# Nanobody variants against a Deinococcus nuclease inhibitor

The target is a nuclease inhibitor from Deinococcus.

Target sequence: MTPPPPIGIQPAPDDLARFAEAAGVTPLTLDLTRVDGRAELMSALARDLRLPAYFGRNWDALYDLLTDPDATPPAALHLLGWPDFQARHPQLAQALHDTLTDAQTSNAETGRALWVLA

Starting nanobody, numbered sequentially along the chain: EVQLVESGGRLVRTGGSLRLSCAASGDIFSIDNIGWFRQAPGKEREVVAEIDLSSGSPWHADFVKGRFTISRDNAKNTVYLQMNSLKPEDTAVYYCAALTIKDPKGDYNHWGQGTQVTVSS

Computed backbone of the complex, before any changes:
Amino acid sequence: MTPPPPIGIQPAPDDLARFAEAAGVTPLTLDLTRVDGRAELMSALARDLRLPAYFGRNWDALYDLLTDPDATPPAALHLLGWPDFQARHPQLAQALHDTLTDAQTSNAETGRALWVLA
Amino acid sequence: EVQLVESGGRLVRTGGSLRLSCAASGDIFSIDNIGWFRQAPGKEREVVAEIDLSSGSPWHADFVKGRFTISRDNAKNTVYLQMNSLKPEDTAVYYCAALTIKDPKGDYNHWGQGTQVTVSS
């Protein structure tokens, strides 16, 4: 079995699909390169993480979905454009980071893998 | 402190149009986002539309897309929800809400009192 993911953002591998296959998880890419505000970030999350249509577009809703095995699979989530996004929107980046790391912690307690890669 | 006052809700017939207003006052320069939400009796509150005040980028829920449009008038510190092709299922209390730049959680934390929209058959 693959070791559990470390909590926090880890360096992205050269080949996300190959990494995800080896880890037994779904590869997902969150494209932050053209995100310019909260409404666009919530839309990108819904689209790129394939969240259900009932996604409430808030951080608690994101956490609930990321920790619900009926809603989202175990995943390797690549944050494309992360350093530039942090510079442009530091408070949104912090909220996203905190939500993802809270979800990682909860998933680890139930044996679900969530990798966060940038 | 941010204060929000909704107005414009009333009774309209199916197929009608209505424009809701959300007037912001107080510490308005701290507002990052404005959203419109609705809640029908016995249902959970749901997001209808949002606008990023820094970028001007709007978002609309799929169940209102093509019918409702969120917009802003910065000179009046007011955000609007233009509602066209109204249906009985649009009947709800509509709330505007603000997200301030200093909220580290990043969720809407300032709410108006709501304005009732009723769409008759």

All structures and effects of sequence changes described here are computed, not measured.

## 1. D103S

What happens when D103S removes a negative charge from the binder's CDR3?

Result: The mutation is computed to be favorable, and this variant becomes the parent sequence. Neither Asp103 nor Ser103 makes lasting contact with the target, so the contacts do not explain the gain.

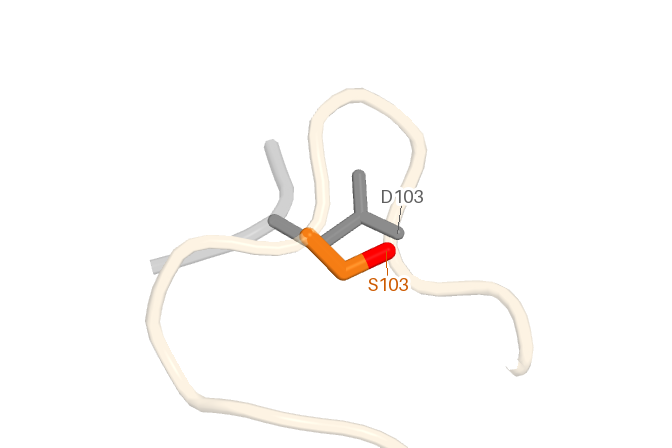
D103S, with the old side chain gray and the new one orange; target residues, blue in other close-ups, are too distant to appear. Throughout, dashed lines are the polar contacts of just the one model drawn; the description keeps to bonds found in a majority of the models.

## 2. D107R

How does the charge reversal D107R in CDR3 fare?

Result: It is computed to be strongly unfavorable, and the parent sequence stands. The binder's Asp107 forms a salt bridge with target Arg38, rests against target Trp59 and hydrogen-bonds to its backbone. Arginine gives no reliably modelled complex, plausibly because it would put a positive charge beside Arg38.

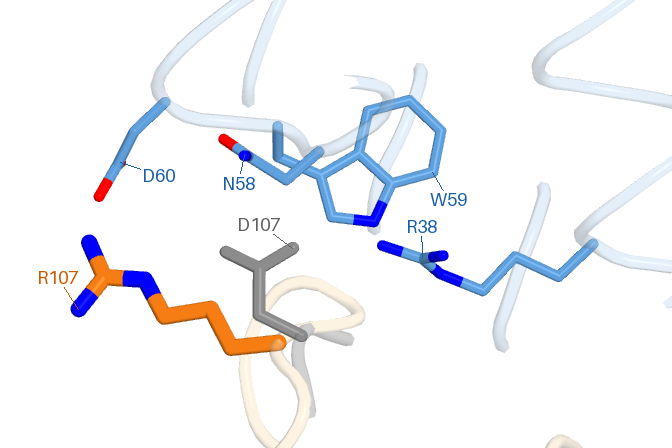
D107R overlaid on the parent's pose, with target Arg38, Asn58, Trp59 and Asp60.

## 3. Y108Q

What does Y108Q, exchanging a CDR3 aromatic ring for an amide, do?

Result: The exchange is computed to be unfavorable, so the binder keeps Tyr108. This tyrosine only grazes target Arg38, yet with glutamine the binder's placement becomes uncertain. So light a contact hardly explains the loss; the ring may also support the loop's shape.

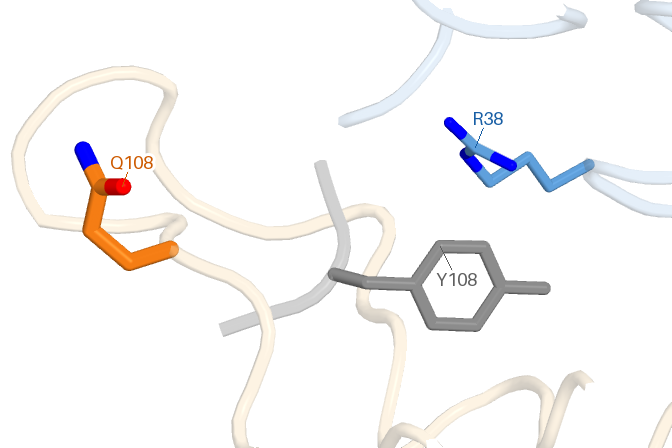
Y108Q overlaid on the parent's pose, with target Arg38.

## 4. D107Y

What if D107Y puts an aromatic side chain at binder position 107?

Result: This variant is computed to be strongly unfavorable and is dropped. Uncharged tyrosine cannot reproduce the aspartate's salt bridge to target Arg38, which may be why no dependable binding arrangement emerges.

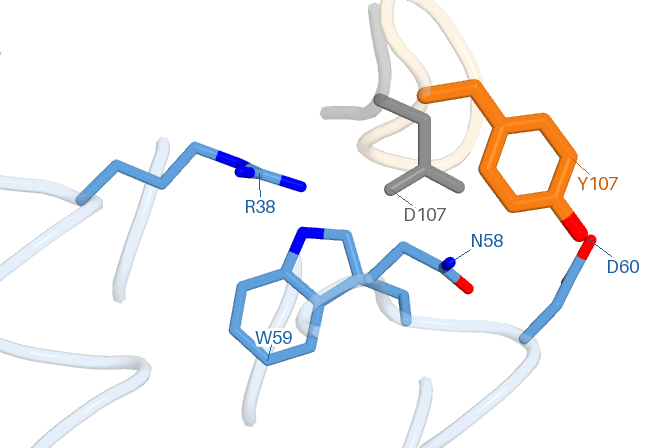
D107Y superimposed on the parent's pose, near target Arg38, Asn58, Trp59 and Asp60.

## 5. K105R

How does K105R, swapping one positive CDR3 residue for another, compare?

Result: The swap is computed to be about neutral, and Lys105 stays. Both side chains form a salt bridge with target Asp60, suggesting that either positive group serves here.

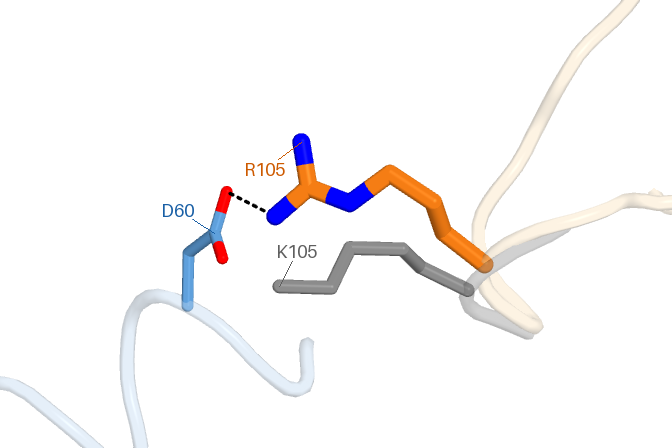
K105R with target Asp60.

## 6. D107S

What follows when D107S makes binder residue 107 small and uncharged?

Result: Serine is computed to be strongly unfavorable and is not kept. It would relieve the aspartate's closeness to the like-charged target Asp60, but no convincing complex is predicted. The salt bridge to target Arg38 appears to outweigh that repulsion.

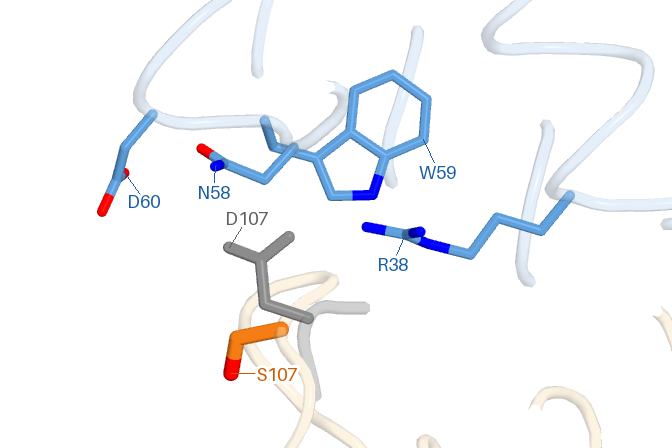
D107S placed on the parent's pose, with target Arg38, Asn58, Trp59 and Asp60.

## 7. I101S

What is the effect of I101S, which makes a hydrophobic CDR3 residue small and polar?

Result: The effect is computed to be favorable, and I101S joins D103S in the parent sequence. Ile101 has no consistent target contact in the preceding parent, while Ser101 just brushes target Gln91. That contact seems too faint to account for the improvement.

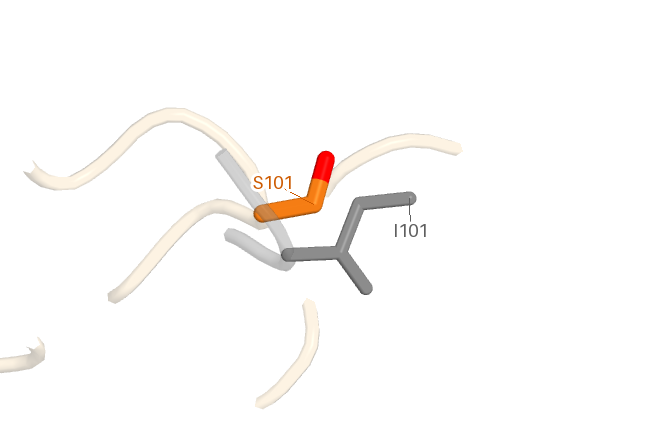
I101S, with no target residue near enough to be drawn.

## 8. G106L

What happens when G106L adds a side chain to a CDR3 glycine?

Result: The addition is computed to be unfavorable, so Gly106 remains. Leucine preserves the backbone hydrogen bonds to target Arg38 and Trp59 and adds packing against target Gln91, Leu92 and Ala95. However, binder Asp107 loses contact with target Asn58. The extra bulk may shift the loop, costing more than the new packing provides.

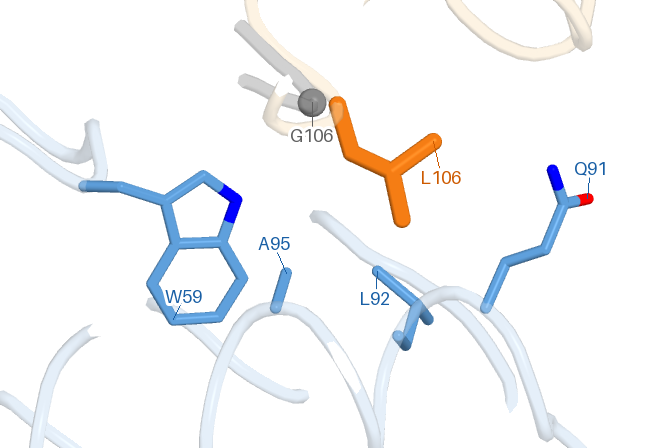
G106L with target Trp59, Gln91, Leu92 and Ala95.

## 9. W59D

How does the binder respond when W59D replaces its own Trp59, in CDR2, with an acid?

Result: The replacement is computed to be strongly unfavorable and is discarded. The tryptophan lies against target Arg57, a loop residue. Aspartate could in principle pair with that arginine, but the complex is no longer modelled with confidence. A broad packing surface seems to matter more than opposite charge.

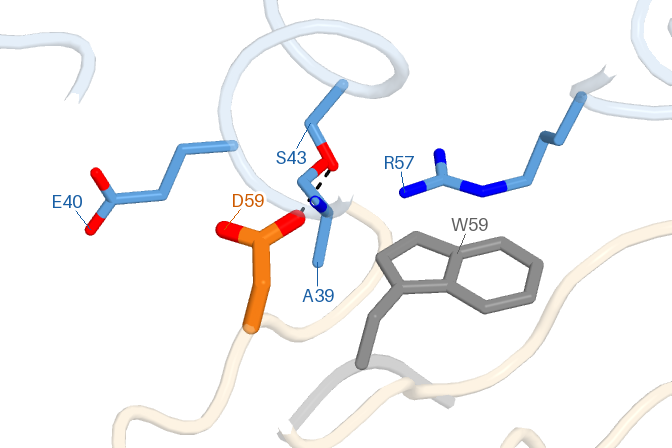
Binder mutation W59D with target Ala39, Glu40, Ser43 and Arg57.

## 10. L99W

What comes of enlarging a hydrophobic CDR3 residue with L99W?

Result: The larger residue is computed to be strongly unfavorable, and Leu99 is retained. Leucine sits against target Arg38, whereas the tryptophan variant has no well-defined placement. The space around this arginine may be too tight for the ring.

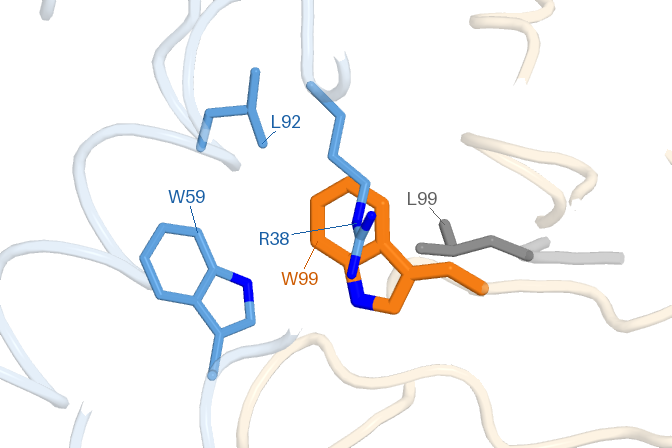
L99W with target Arg38, Trp59 and Leu92.

## 11. W59Q

What does W59Q, a neutral polar substitution in CDR2, do?

Result: Glutamine is computed to be strongly unfavorable, leaving the parent sequence unchanged. The packing of binder Trp59 against target Arg57 gives way to an uncertain complex. Since glutamine is uncharged, loss of the ring is the likelier cause shared with W59D.

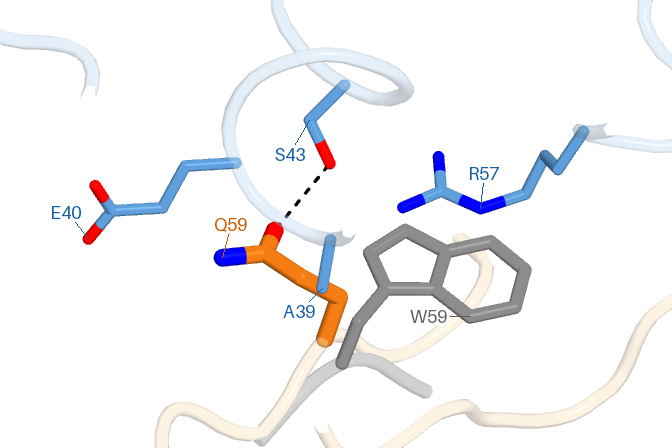
Binder mutation W59Q with target Ala39, Glu40, Ser43 and Arg57.

## 12. W59N

How does the shorter amide of W59N fare at the same binder position?

Result: It too is computed to be strongly unfavorable and is set aside. No reliable arrangement is predicted, probably because asparagine cannot cover target Arg57 as the flat tryptophan ring does.

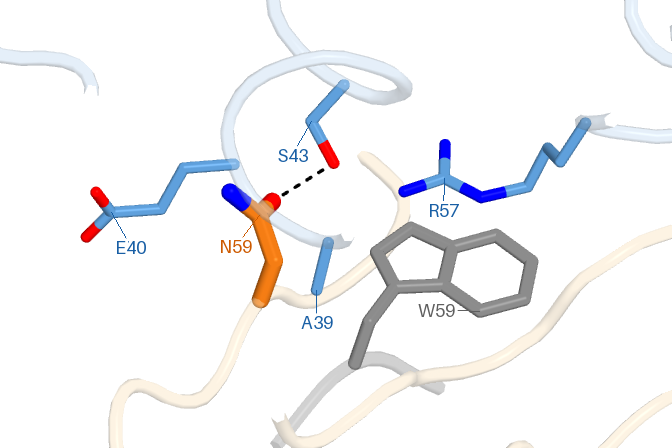
Binder mutation W59N with target Ala39, Glu40, Ser43 and Arg57.

## 13. D107S

What does D107S do now that the parent sequence carries Ser101?

Result: Again it is computed to be strongly unfavorable, and Asp107 stays. Here the aspartate pairs with target Arg38, nestles against target Asn58 and Trp59, and hydrogen-bonds to the latter's backbone. Serine leaves the complex unresolved, so Ser101 apparently cannot compensate.

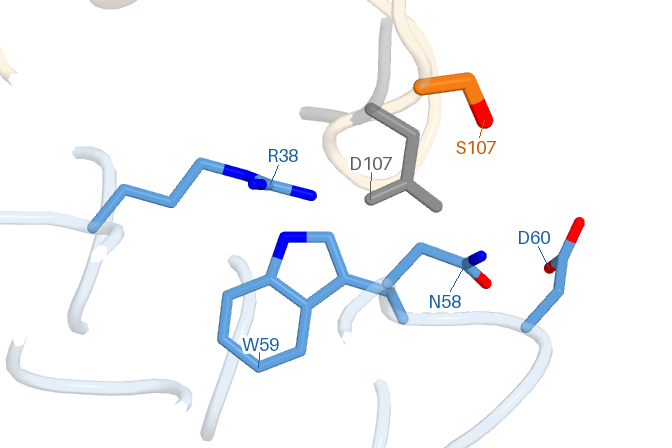
D107S with target Arg38, Asn58, Trp59 and Asp60.

## 14. D107W

What if D107W places the largest side chain at binder position 107?

Result: Tryptophan is computed to be strongly unfavorable and is rejected, with no trustworthy fit to the target. Arginine, tyrosine, serine and tryptophan vary widely in size, but none can form the salt bridge to target Arg38, the probable common problem.

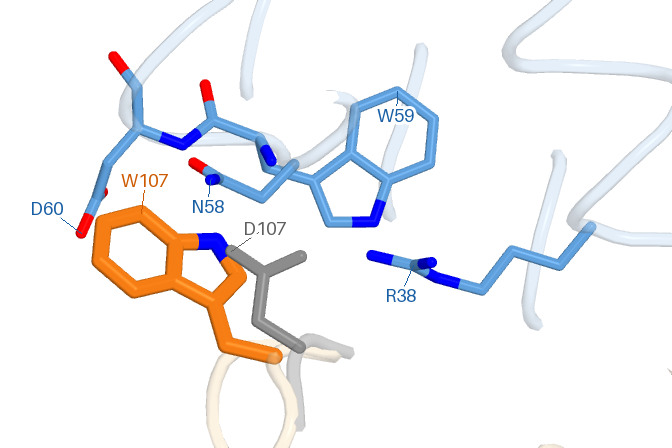
D107W overlaid on the parent's pose, with target Arg38, Asn58, Trp59 and Asp60.

## 15. P58T

How does P58T, next to the binder's Trp59 in CDR2, affect the design?

Result: Threonine is computed to be favorable and enters the parent sequence alongside Ser101 and Ser103. Neither the old nor the new residue holds a target contact. Removing proline might let the backbone position the neighboring tryptophan better, but the contacts do not show this.

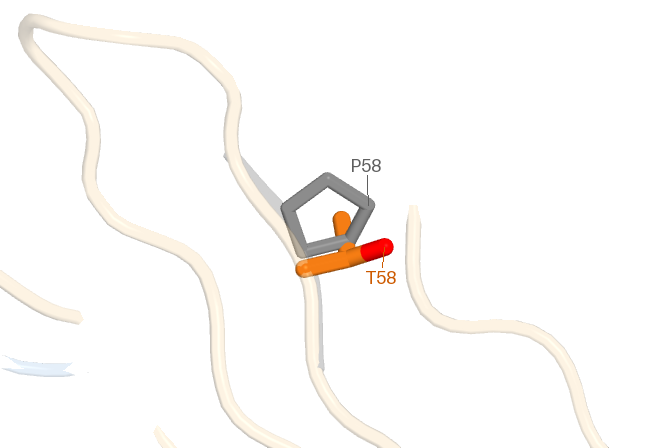
P58T, with no target residue close enough to appear.

## 16. W59D

What is the effect of W59D with Thr58 beside it in the binder?

Result: The mutation is still computed to be strongly unfavorable, and the binder keeps Trp59. Its ring continues to lean on target Arg57, while aspartate yields no credible complex. The preference for tryptophan seems to hold with either neighbor.

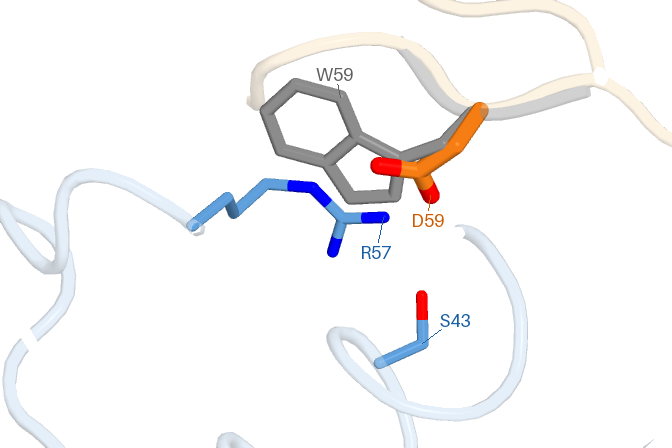
Binder mutation W59D with target Ser43 and Arg57.

## 17. D52N

What happens when D52N turns a CDR2 acid into its amide?

Result: This change is computed to be strongly unfavorable and is not adopted. Binder Asp52 only skims target Asp36, Gly37, Arg38 and Ala39, yet asparagine leaves the docking uncertain. In the starting design, Asp52 hydrogen-bonds to the backbone of Arg38 and Ala39. These begin a helix, where exposed backbone NH groups may prefer a negative partner.

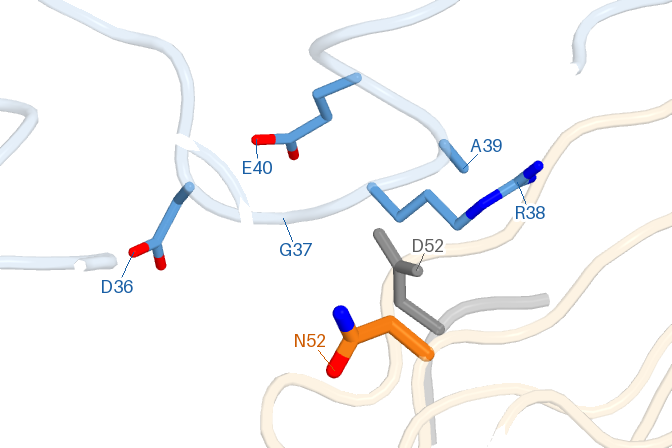
D52N with target Asp36, Gly37, Arg38, Ala39 and Glu40.

## 18. N33Y

How does N33Y, which brings an aromatic ring into CDR1, fare?

Result: The variant is computed to be strongly unfavorable, so Asn33 remains. Both residues touch target Arg38, and tyrosine adds a hydrogen bond to its backbone. Binder Asp107 also gains one to the backbone of target Asp60, but binder Ser57 loses its hydrogen bond to target Glu40. The ring may nudge the interface into a poorer fit.

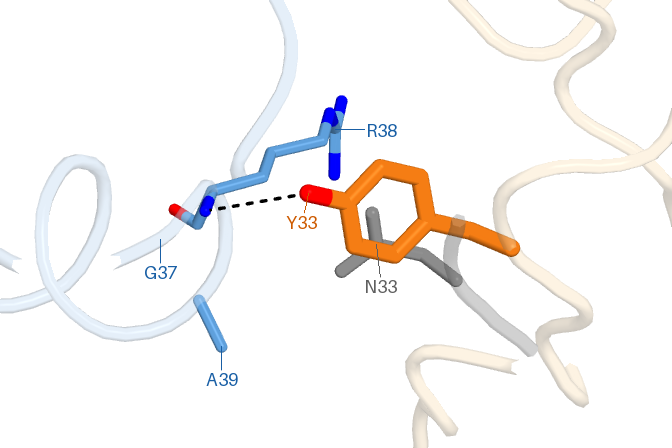
N33Y with target Gly37, Arg38 and Ala39.

## The final design and what the predictions favor

The best design combines P58T, I101S and D103S: EVQLVESGGRLVRTGGSLRLSCAASGDIFSIDNIGWFRQAPGKEREVVAEIDLSSGSTWHADFVKGRFTISRDNAKNTVYLQMNSLKPEDTAVYYCAALTSKSPKGDYNHWGQGTQVTVSS

It is computed to be far more favorable than the start, with moderate confidence in the predicted interface.

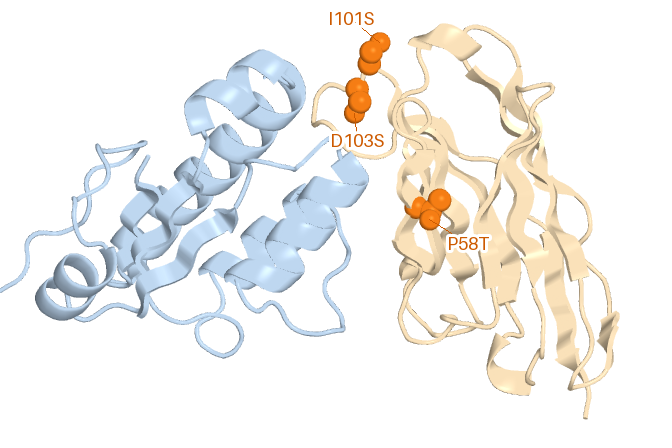
The final complex, with the target pale blue, the binder pale orange and side chains that differ from the start as orange spheres.

The predictions favor a binder built around target Arg38 and Arg57. Binder Glu50 forms salt bridges with both. Arg38 also pairs with binder Asp107 and is enclosed by binder Asn33, Leu99 and Tyr108, while binder Trp59 and the framework's Val47 lie against Arg57. Nearby, binder Ser57 hydrogen-bonds to target Glu40, Lys105 pairs with target Asp60, and the Gly106 backbone hydrogen-bonds to target Arg38 and Trp59.

Among the binder residues compared, the predictions favor aspartate at 52 and 107, tryptophan at 59, tyrosine at 108, and either lysine or arginine at 105. They disfavor removing those acids or rings, and adding bulk at 33, 99 or 106, even where it creates new contacts. The computed gains come from small polar residues at 58, 101 and 103, which have little or no direct contact with the target.